Client: How does a nanobody grip a patch of helices where leucines and aromatic rings lie among charged and polar groups? The target is a STAS domain-containing protein from Betaproteobacteria.

Target sequence: MAELVQFNVAERITEIANKWHVYGNVLVDNANLILNHSATFKMNGEIEVDFSGVDNVDTSALSLMLEWQRRAVAASCKIKFTNLPANLSSLADLYGIQDFIPLSFH

Starting nanobody: QWQLVESGGGLVQAGGSLRLSCTASGFTFSNYIMGWYRQTAGNEREWVALIRPGGSTVYADSVKGRFTISRDNAKNTVYLQMNSLKPEDTAVYYCTATYLDFARGELDQYWGQGTPVTVSS

In silico complex, binder last:
């Protein structure tokens, strides 16, 4: 049986060690793909989710961060979210998500 | 079945006041972030004011000092007091309710049908 080979680097989220990289738009129509793929990632130690590759977002991006925080708590590991684009930072501040999820403005 | 019902919109002269109300049912009102968005012709909806379960408020810069959001949890109602109205405030005003469930990793957001406000010069 031939192995499935992935050539596609357009995946919305990748894992290198304990650093996750999110790419492209994070919208209601693709958030489940990102969430499902991240379920294959290891949840241990200290995890950084880097949003530097993210373009457009809606409130579904907040939903991903809520679920990832829930998974981290359940796994007794730390997670932080870095390099949030201005539109995501504005949504997070507007809805007060920073009271529950550690965010980095730099 | 959840429901958000806005009222209090209408026609008002510039410099006048209106008070919008939004009555909620079908969910635990006191746990929701309540808010108002507005939409002018040909533009996207924009947030105007939010009030959190603990009572803290946030206002868009364009309405600070003129608009006041408040809530009455006993009546399941959120209010927007709009003073010193300008023609630029002409829009359809939408009530929203937003719940962040950190334990379940969920975000629920409900929208009213909107109440039109026209500010004449």
């Amino acid at each position: 049986m031939a192995e499935l080979v992935q050539f596609n680097v357009a995946e919305r989220i990748t894992e290198i060690a304990n650093k996750w990289h999110v790419y492209g738009n994070v919208l209601v129509d693709n958030a489940n793909l990102i969430l499902n793929h991240s379920a294959t990632f290891k949840m241990n130690g200290e995890i950084e989710v880097d949003f530097s590759g993210v373009d457009n977002v809606d409130t579904s991006a907040l939903s991903l961060m809520l679920e990832w925080q829930r998974r981290a708590v359940a796994a007794s590991c730390k997670i932080k979210f870095t390099n949030l684009p201005a539109n995501l930072s504005s949504l997070a501040d507007l809805y007060g998500i920073q009271d529950f999820i550690p965010l980095s403005f730099h | 079945q959840w429901q958000l019902v806005e009222s209090g919109g209408g026609l008002v002269q510039a410099g006048g006041s209106l008070r919008l109300s939004c009555t909620a049912s079908g969910f635990t009102f006191s746990n929701y972030i309540m808010g108002w968005y507005r939409q002018t012709a040909g533009n996207e909806r924009e947030w105007v004011a939010l009030i959190r379960p603990g009572g803290s408020t946030v206002y868009a810069d364009s309405v600070k000092g003129r608009f006041t959001i408040s809530r009455d949890n006993a009546k399941n109602t959120v209010y927007l007091q709009m003073n010193s109205l300008k023609p630029e405030d002409t829009a359809v005003y939408y009530c929203t309710a937003t719940y962040l469930d950190f334990a379940r990793g969920e975000l629920d957001q409900y929208w009213g049908q909107g109440t039109p406000v026209t500010v004449s010069s």

Consultant: All structures and outcomes here are computed, so experiments could show different effects on binding. Numbering runs sequentially along each chain, with no antibody scheme. Initially, the binder's framework and all three CDR loops gather around target Leu94 and Tyr95, while CDR3 also reaches target Leu66 and Phe100. Each step is compared with the reference, the best design so far.

Client: What do T98L and R104H do in CDR3?

Consultant: The predicted effect is negative. Binder Thr98 rests against target Tyr95, while Arg104 only grazes the target. The variant cannot be placed reliably, so contacts offer no explanation. The starting design remains the reference.

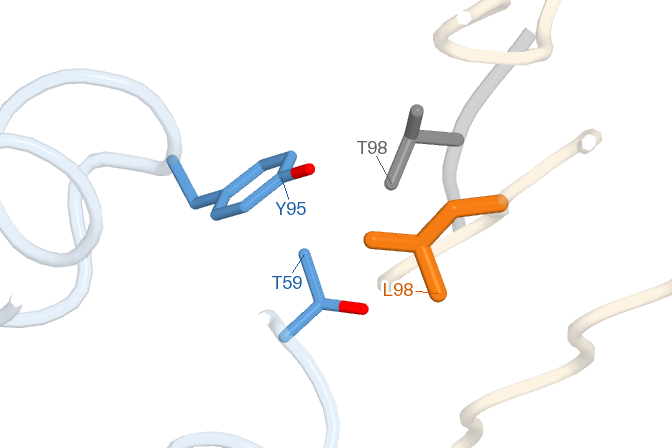
T98L beside target Thr59 and Tyr95, with the old side chain gray, the new one orange and target residues blue. These views use one predicted model apiece and draw its polar contacts as dashes; the text follows the consensus of the predictions, so the two can differ.

Client: And L50Y, L100V and F102R?

Consultant: Predicted binding is essentially unchanged, so the reference stays. In CDR2, Tyr50 exchanges target Tyr95 for Leu91, while CDR3's Val100 still touches Tyr95. Binder Arg102 gives up target Leu66 and Ile97 but keeps Phe100 and hydrogen-bonds to the Gly96 backbone. Polar gains may offset lost packing.

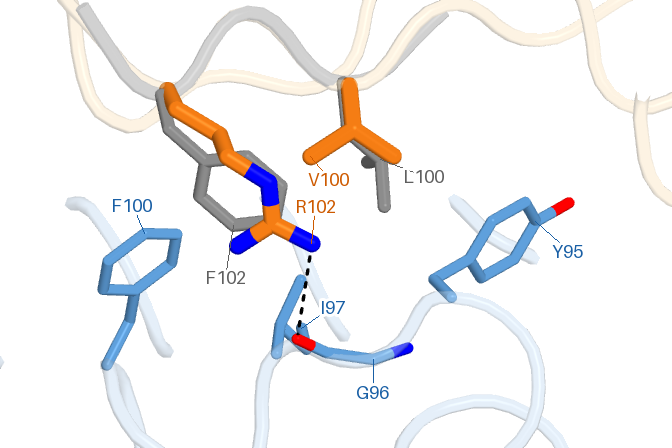
F102R and L100V near target Tyr95, Gly96 and Phe100, with the old binder overlaid on the new pose.

Client: What about F102I, G105W and Q109E, all in CDR3?

Consultant: This design scores far above the reference and replaces it. Where Gly105 hardly reaches the target, Trp105 lies against its Leu66, Gln69, Arg70 and Ile101. Binder Ile102 retains only target Phe100, and position 109 switches its hydrogen bond from target Tyr95 to Thr59. The broad indole ring plausibly helps by covering both hydrophobic residues and the carbon stems of polar ones, though no mutation is isolated.

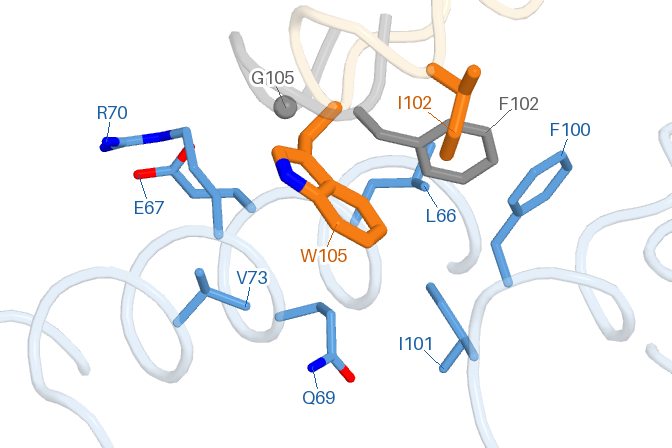
G105W and F102I among target Leu66, Gln69, Arg70, Phe100 and Ile101.

Client: From there, how do V58T and I102E fare?

Consultant: Predicted binding is greatly reduced. In CDR2, Thr58 keeps target Leu94 but loses Ser90. Binder Glu102 still meets target Phe100, putting a carboxylate against a nonpolar ring, and framework contacts with target Thr59 and Val28 drop out. Added polarity at either packing position could be responsible.

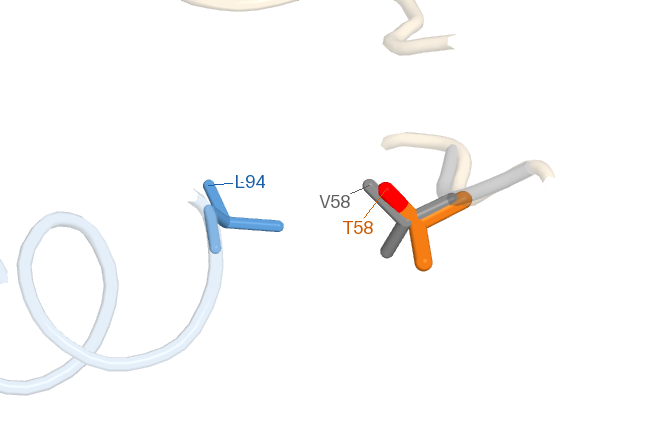
V58T beside target Leu94, with the old binder superimposed on the new pose.

Client: What happens with I33V, I102R and W105I?

Consultant: The predicted effect is about neutral, and none is kept. Val33 in CDR1 preserves contact with target Leu94 and Tyr95. Binder Ile105 loses the tryptophan's packing, instead touching target Phe100 and bonding to Arg70 through its backbone. Binder Arg102 adds a salt bridge to target Asp99, which may compensate.

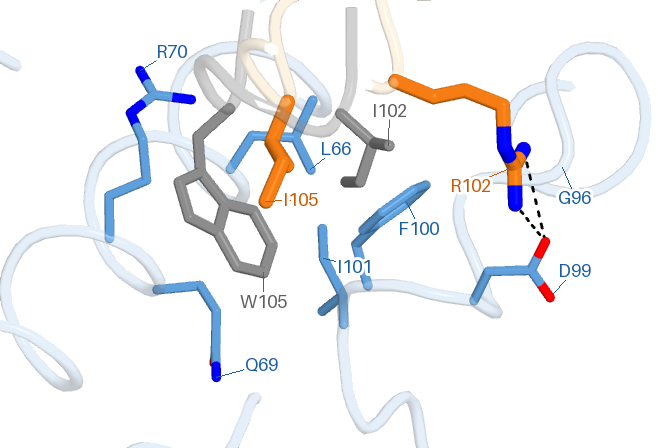
W105I and I102R near target Arg70, Asp99 and Phe100.

Client: And R52K, L100N and W105K?

Consultant: They are expected to reduce affinity sharply. Arg52 in CDR2 hydrogen-bonds to the backbone of target Asp93 and Leu94, whereas lysine, lacking that forked group of donors, only brushes Leu94. Binder Asn100 trades packing on target Leu66 and Ile97 for backbone hydrogen bonds, and Lys105 loses the indole's packing. The new polar contacts apparently cannot repay these losses.

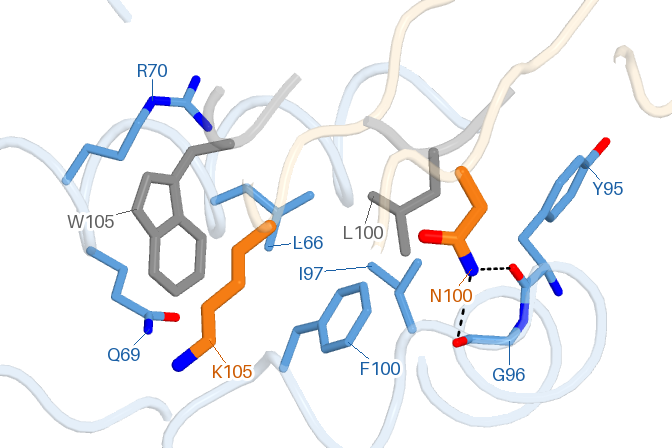
W105K and L100N with target Leu66, Arg70, Tyr95 and Gly96.

Client: What comes of R52L, V58Y and I102F?

Consultant: The variant scores far below the reference, with no dependable pose. Leucine cannot reproduce binder Arg52's hydrogen bonds, and tyrosine may crowd the spot where Val58 meets target Ser90 and Leu94. Both are inferences. Binder Phe102 simply restores the starting residue.

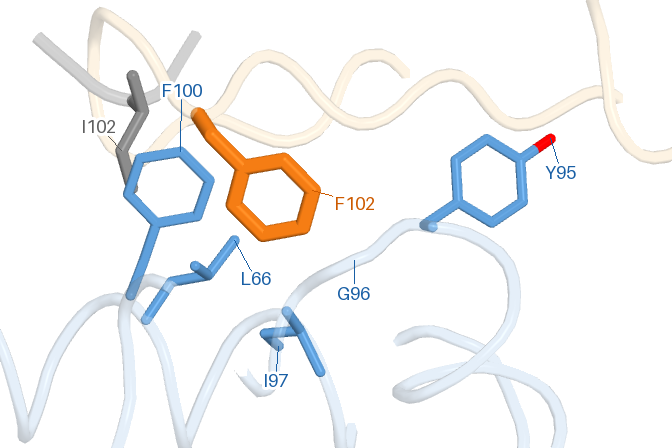
I102F near target Leu66, Ile97 and Phe100.

Client: How about L50K with R52L?

Consultant: The predicted effect is strongly negative. Both original CDR2 residues lie against target Leu94. The variant's placement is uncertain, but it plausibly suffers from bringing a charge to a hydrophobic contact while removing the arginine's hydrogen bonds.

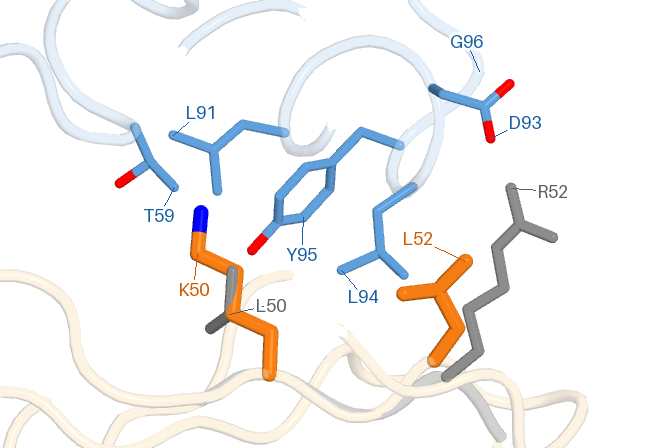
R52L and L50K near target Asp93, Leu94 and Tyr95, with the variant overlaid on the earlier design's pose.

Client: What do Y32F, I102E and W105G give?

Consultant: Predicted binding falls steeply. Position 32 in CDR1 makes no lasting contact either way. Binder Gly105 offers a backbone hydrogen bond to target Arg70 but no side chain to pack, and Glu102 again places a charge by target Phe100. The CDR3 mutations are the likelier causes.

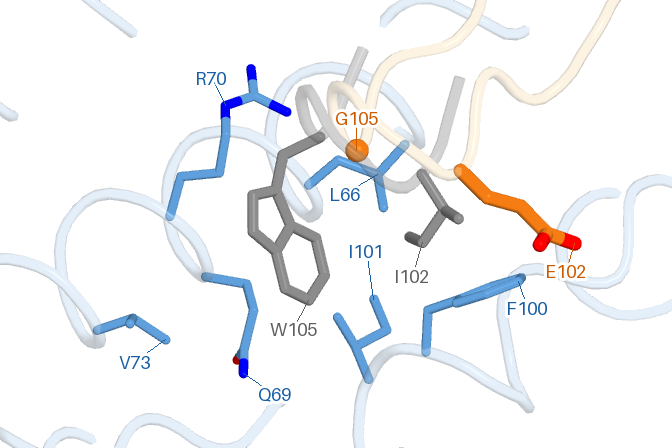
W105G and I102E beside target Leu66, Arg70 and Phe100.

Client: And the step with I33F, L100M and W105Y?

Consultant: It scores below the reference. Binder Phe33 keeps target Tyr95 but loses Leu94, and binder Met100 exchanges target Leu66 and Phe100 for Tyr95. Binder Tyr105 covers much of the tryptophan's site but misses target Ile101. Packing seems less complete, though the cost cannot be assigned to one mutation.

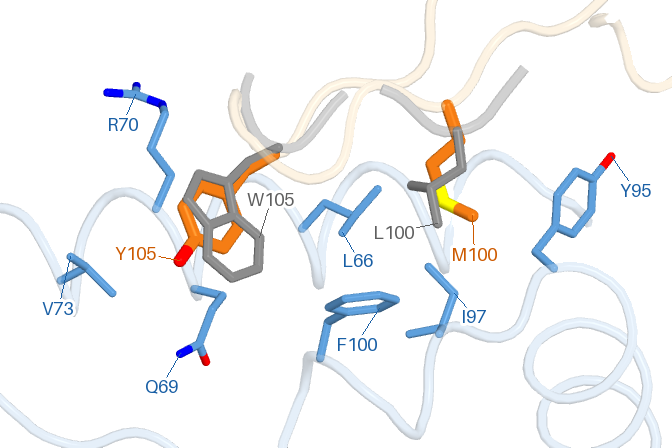
W105Y and L100M among target Leu66, Gln69, Arg70, Tyr95 and Ile97.

Client: What follows from W105D and E106S?

Consultant: A large reduction in affinity is expected, and no reliable pose emerges. Binder Glu106 only skims target Leu66, so replacing the neighbouring tryptophan's broad surface with a small, charged aspartate is the more probable cause.

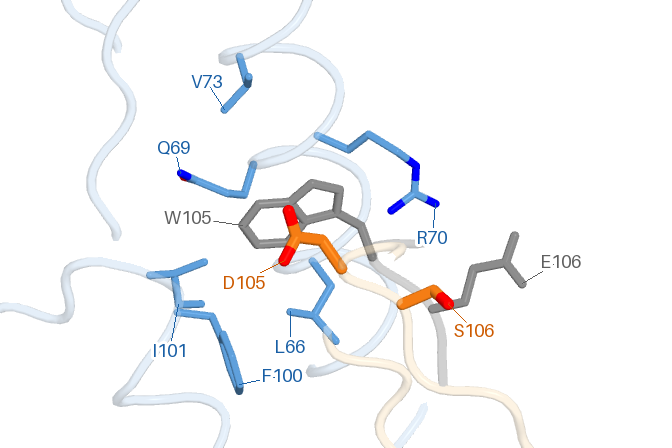
W105D and E106S near target Leu66, Gln69, Arg70 and Ile101.

Client: How do V58I and T98H compare?

Consultant: Predicted binding is improved, and both enter the reference. Binder Ile58, one carbon larger than valine, adds target Leu91 to Ser90 and Leu94. Binder His98 keeps a hydrogen bond and packing with target Tyr95 while also reaching Thr59. The framework gains contacts at target Val28 and Asp29, although CDR3 sheds some elsewhere. Either mutation may fill spare room while preserving the local chemistry.

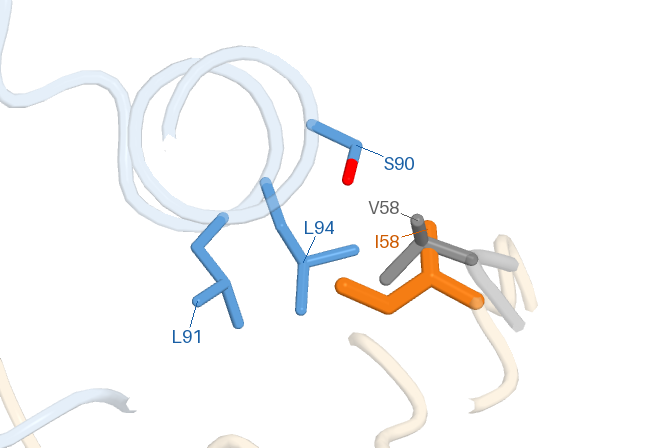
V58I beside target Ser90, Leu91 and Leu94.

Client: What about W105G and E109L?

Consultant: This pair scores far below the new reference. Binder Gly105 barely reaches target Leu66 and Arg70, and binder Leu100 loses target Leu66 and Phe100 as well. Position 109 is marginal before and after, which points toward the missing indole.

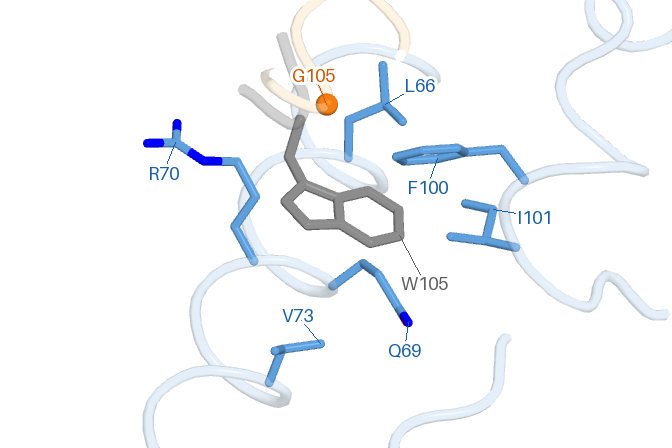
W105G with target Leu66, Gln69, Arg70 and Ile101.

Client: And W105G with E109V?

Consultant: Again the predicted effect is strongly negative. Binder Val109 only grazes target Thr59. The glycine's backbone bonds to target Arg70, but that appears a poor substitute for the tryptophan's packing.

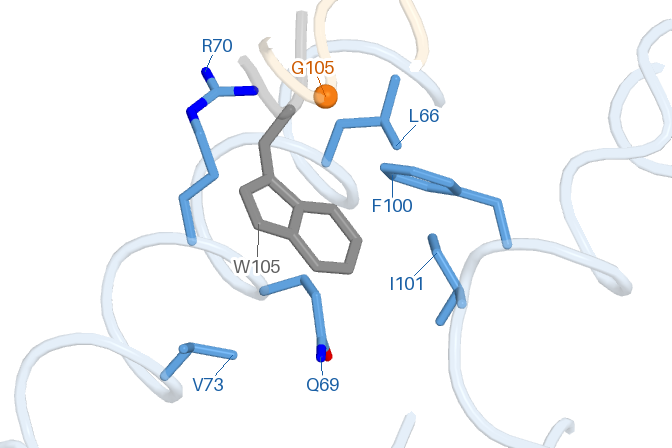
W105G near target Leu66, Arg70 and Val73.

Client: What do E106D and L107D do?

Consultant: They are expected to reduce affinity. Binder position 106 stays peripheral, while Asp107 swaps leucine's packing on target Tyr95 for a hydrogen bond to Ser63. That bond may not repay the cost of drawing a carboxylate out of water.

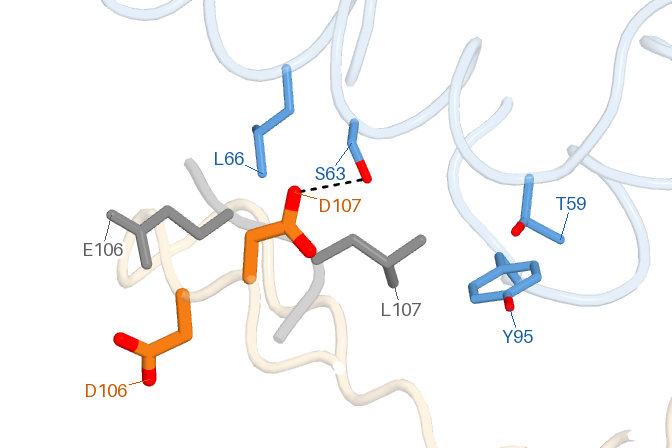
L107D and E106D beside target Ser63, Leu66 and Tyr95.

Client: How does I33V combine with W105G?

Consultant: Predicted binding is much reduced. Binder Val33 holds target Tyr95 but loses Leu94, and Gly105 again replaces broad packing with a backbone bond to target Arg70. Since Val33 also appears in a neutral step, tryptophan loss is the stronger suspect.

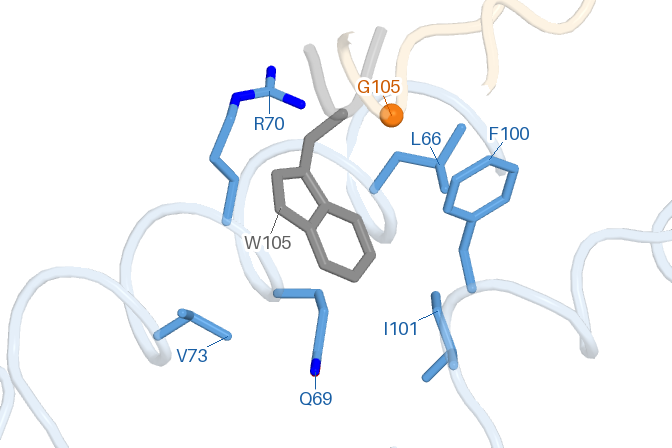
W105G among target Gln69, Arg70, Phe100 and Ile101.

Client: And I33F with S56G?

Consultant: The predicted effect is positive, making this the reference. Binder Phe33 gives up target Leu94 and stays on Tyr95, where aromatic pairing may suit it. Position 56 in CDR2 hardly touches the target either way, but nearby Arg52 gains a salt bridge to target Asp93. Glycine might let that loop adjust. Phe33 also appears in a losing step, so its own contribution is unclear.

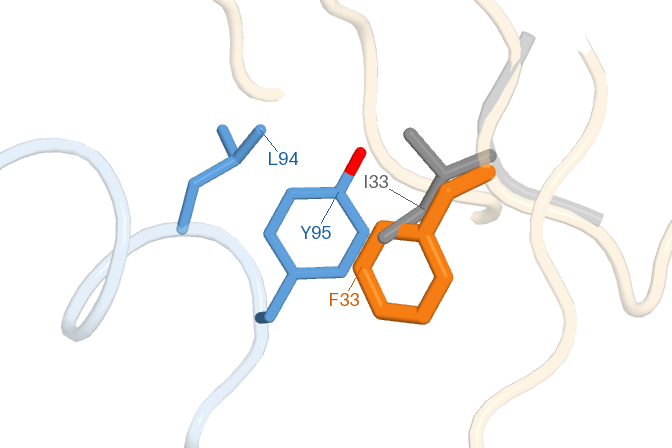
I33F beside target Leu94 and Tyr95.

Client: What is the result of H98N and L100I?

Consultant: The design scores far below the reference. Binder Asn98 still hydrogen-bonds to target Tyr95 but loses Thr59, while Ile100 leaves target Leu66 and Ile97 for Tyr95. The salt bridge to target Asp93 also disappears. Reach and branching seem to matter even between chemically similar side chains.

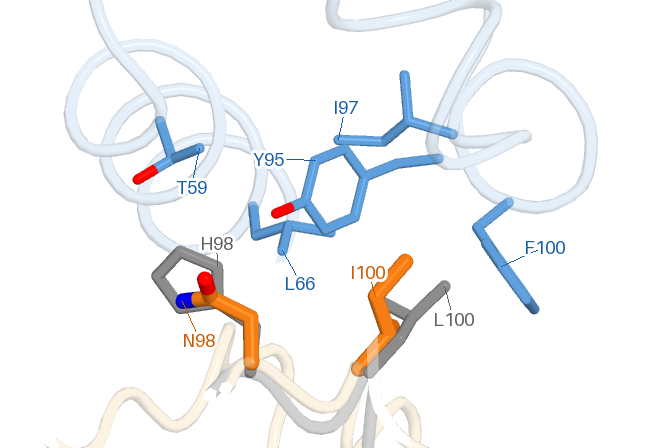
H98N and L100I near target Thr59, Leu66, Tyr95 and Ile97.

Client: What about F33M, T57D and R104K?

Consultant: They are expected to reduce affinity greatly. Binder Met33 touches target Leu94 as well as Tyr95, Asp57 in CDR2 loses a faint contact, and Lys104 remains peripheral. Binder Arg52 loses its salt bridge and His98 its hydrogen bond to target Tyr95. These indirect losses may matter, as the mutated residues' own contacts explain little.

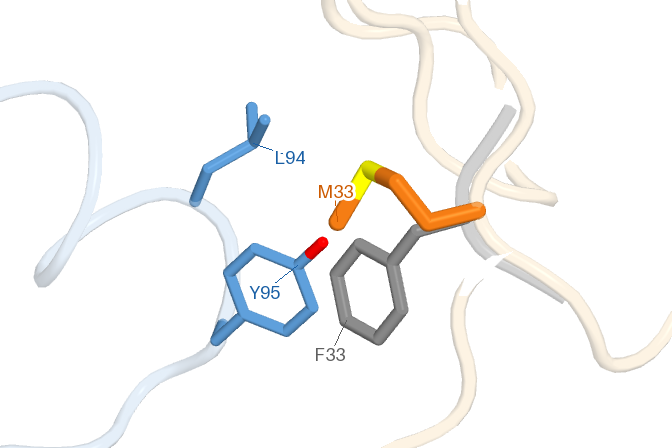
F33M beside target Leu94 and Tyr95.

Client: Which design comes out best overall?

Consultant: The one carrying I33F, S56G, V58I, T98H, F102I, G105W and Q109E. It scores far above the start, and its interface is predicted with confidence.

Final sequence: QWQLVESGGGLVQAGGSLRLSCTASGFTFSNYFMGWYRQTAGNEREWVALIRPGGGTIYADSVKGRFTISRDNAKNTVYLQMNSLKPEDTAVYYCTAHYLDIARWELDEYWGQGTPVTVSS

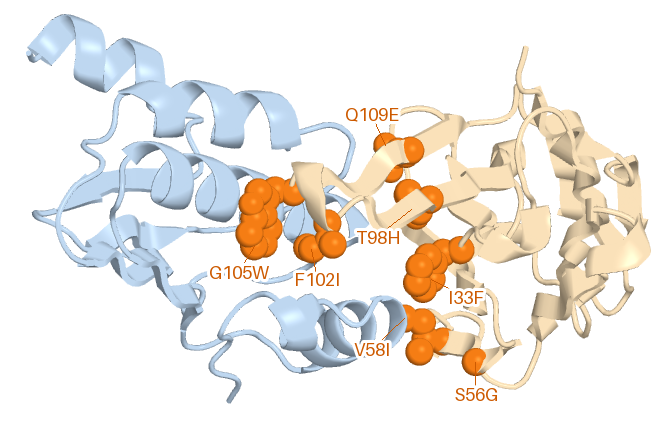
The final complex, with the target pale blue, the binder pale orange and side chains that differ from the start as orange spheres.

Client: So what does this target want from a binder?

Consultant: The predictions favor broad hydrophobic coverage from CDR3: tryptophan at 105 across target Leu66, Gln69, Arg70 and Ile101, leucine at 100 against target Leu66 and Ile97, and isoleucine at 102 on target Phe100. Around target Leu94 and Tyr95, they favor nonpolar side chains at binder positions 33, 50, 58 and 107, with His98 both packing and hydrogen-bonding. Binder Arg52 supplies polar anchoring at target Asp93, as framework Tyr37 and Arg45 do at target Thr59 and Asp29.

They disfavor designs with glycine or a charge at binder position 105, acids at 102 or 107, lysine at 50, or a replacement for Arg52. Charge can be tolerated where it finds a partner, as binder Arg102 suggests. Because every step combines mutations, each preference for a single position remains an inference.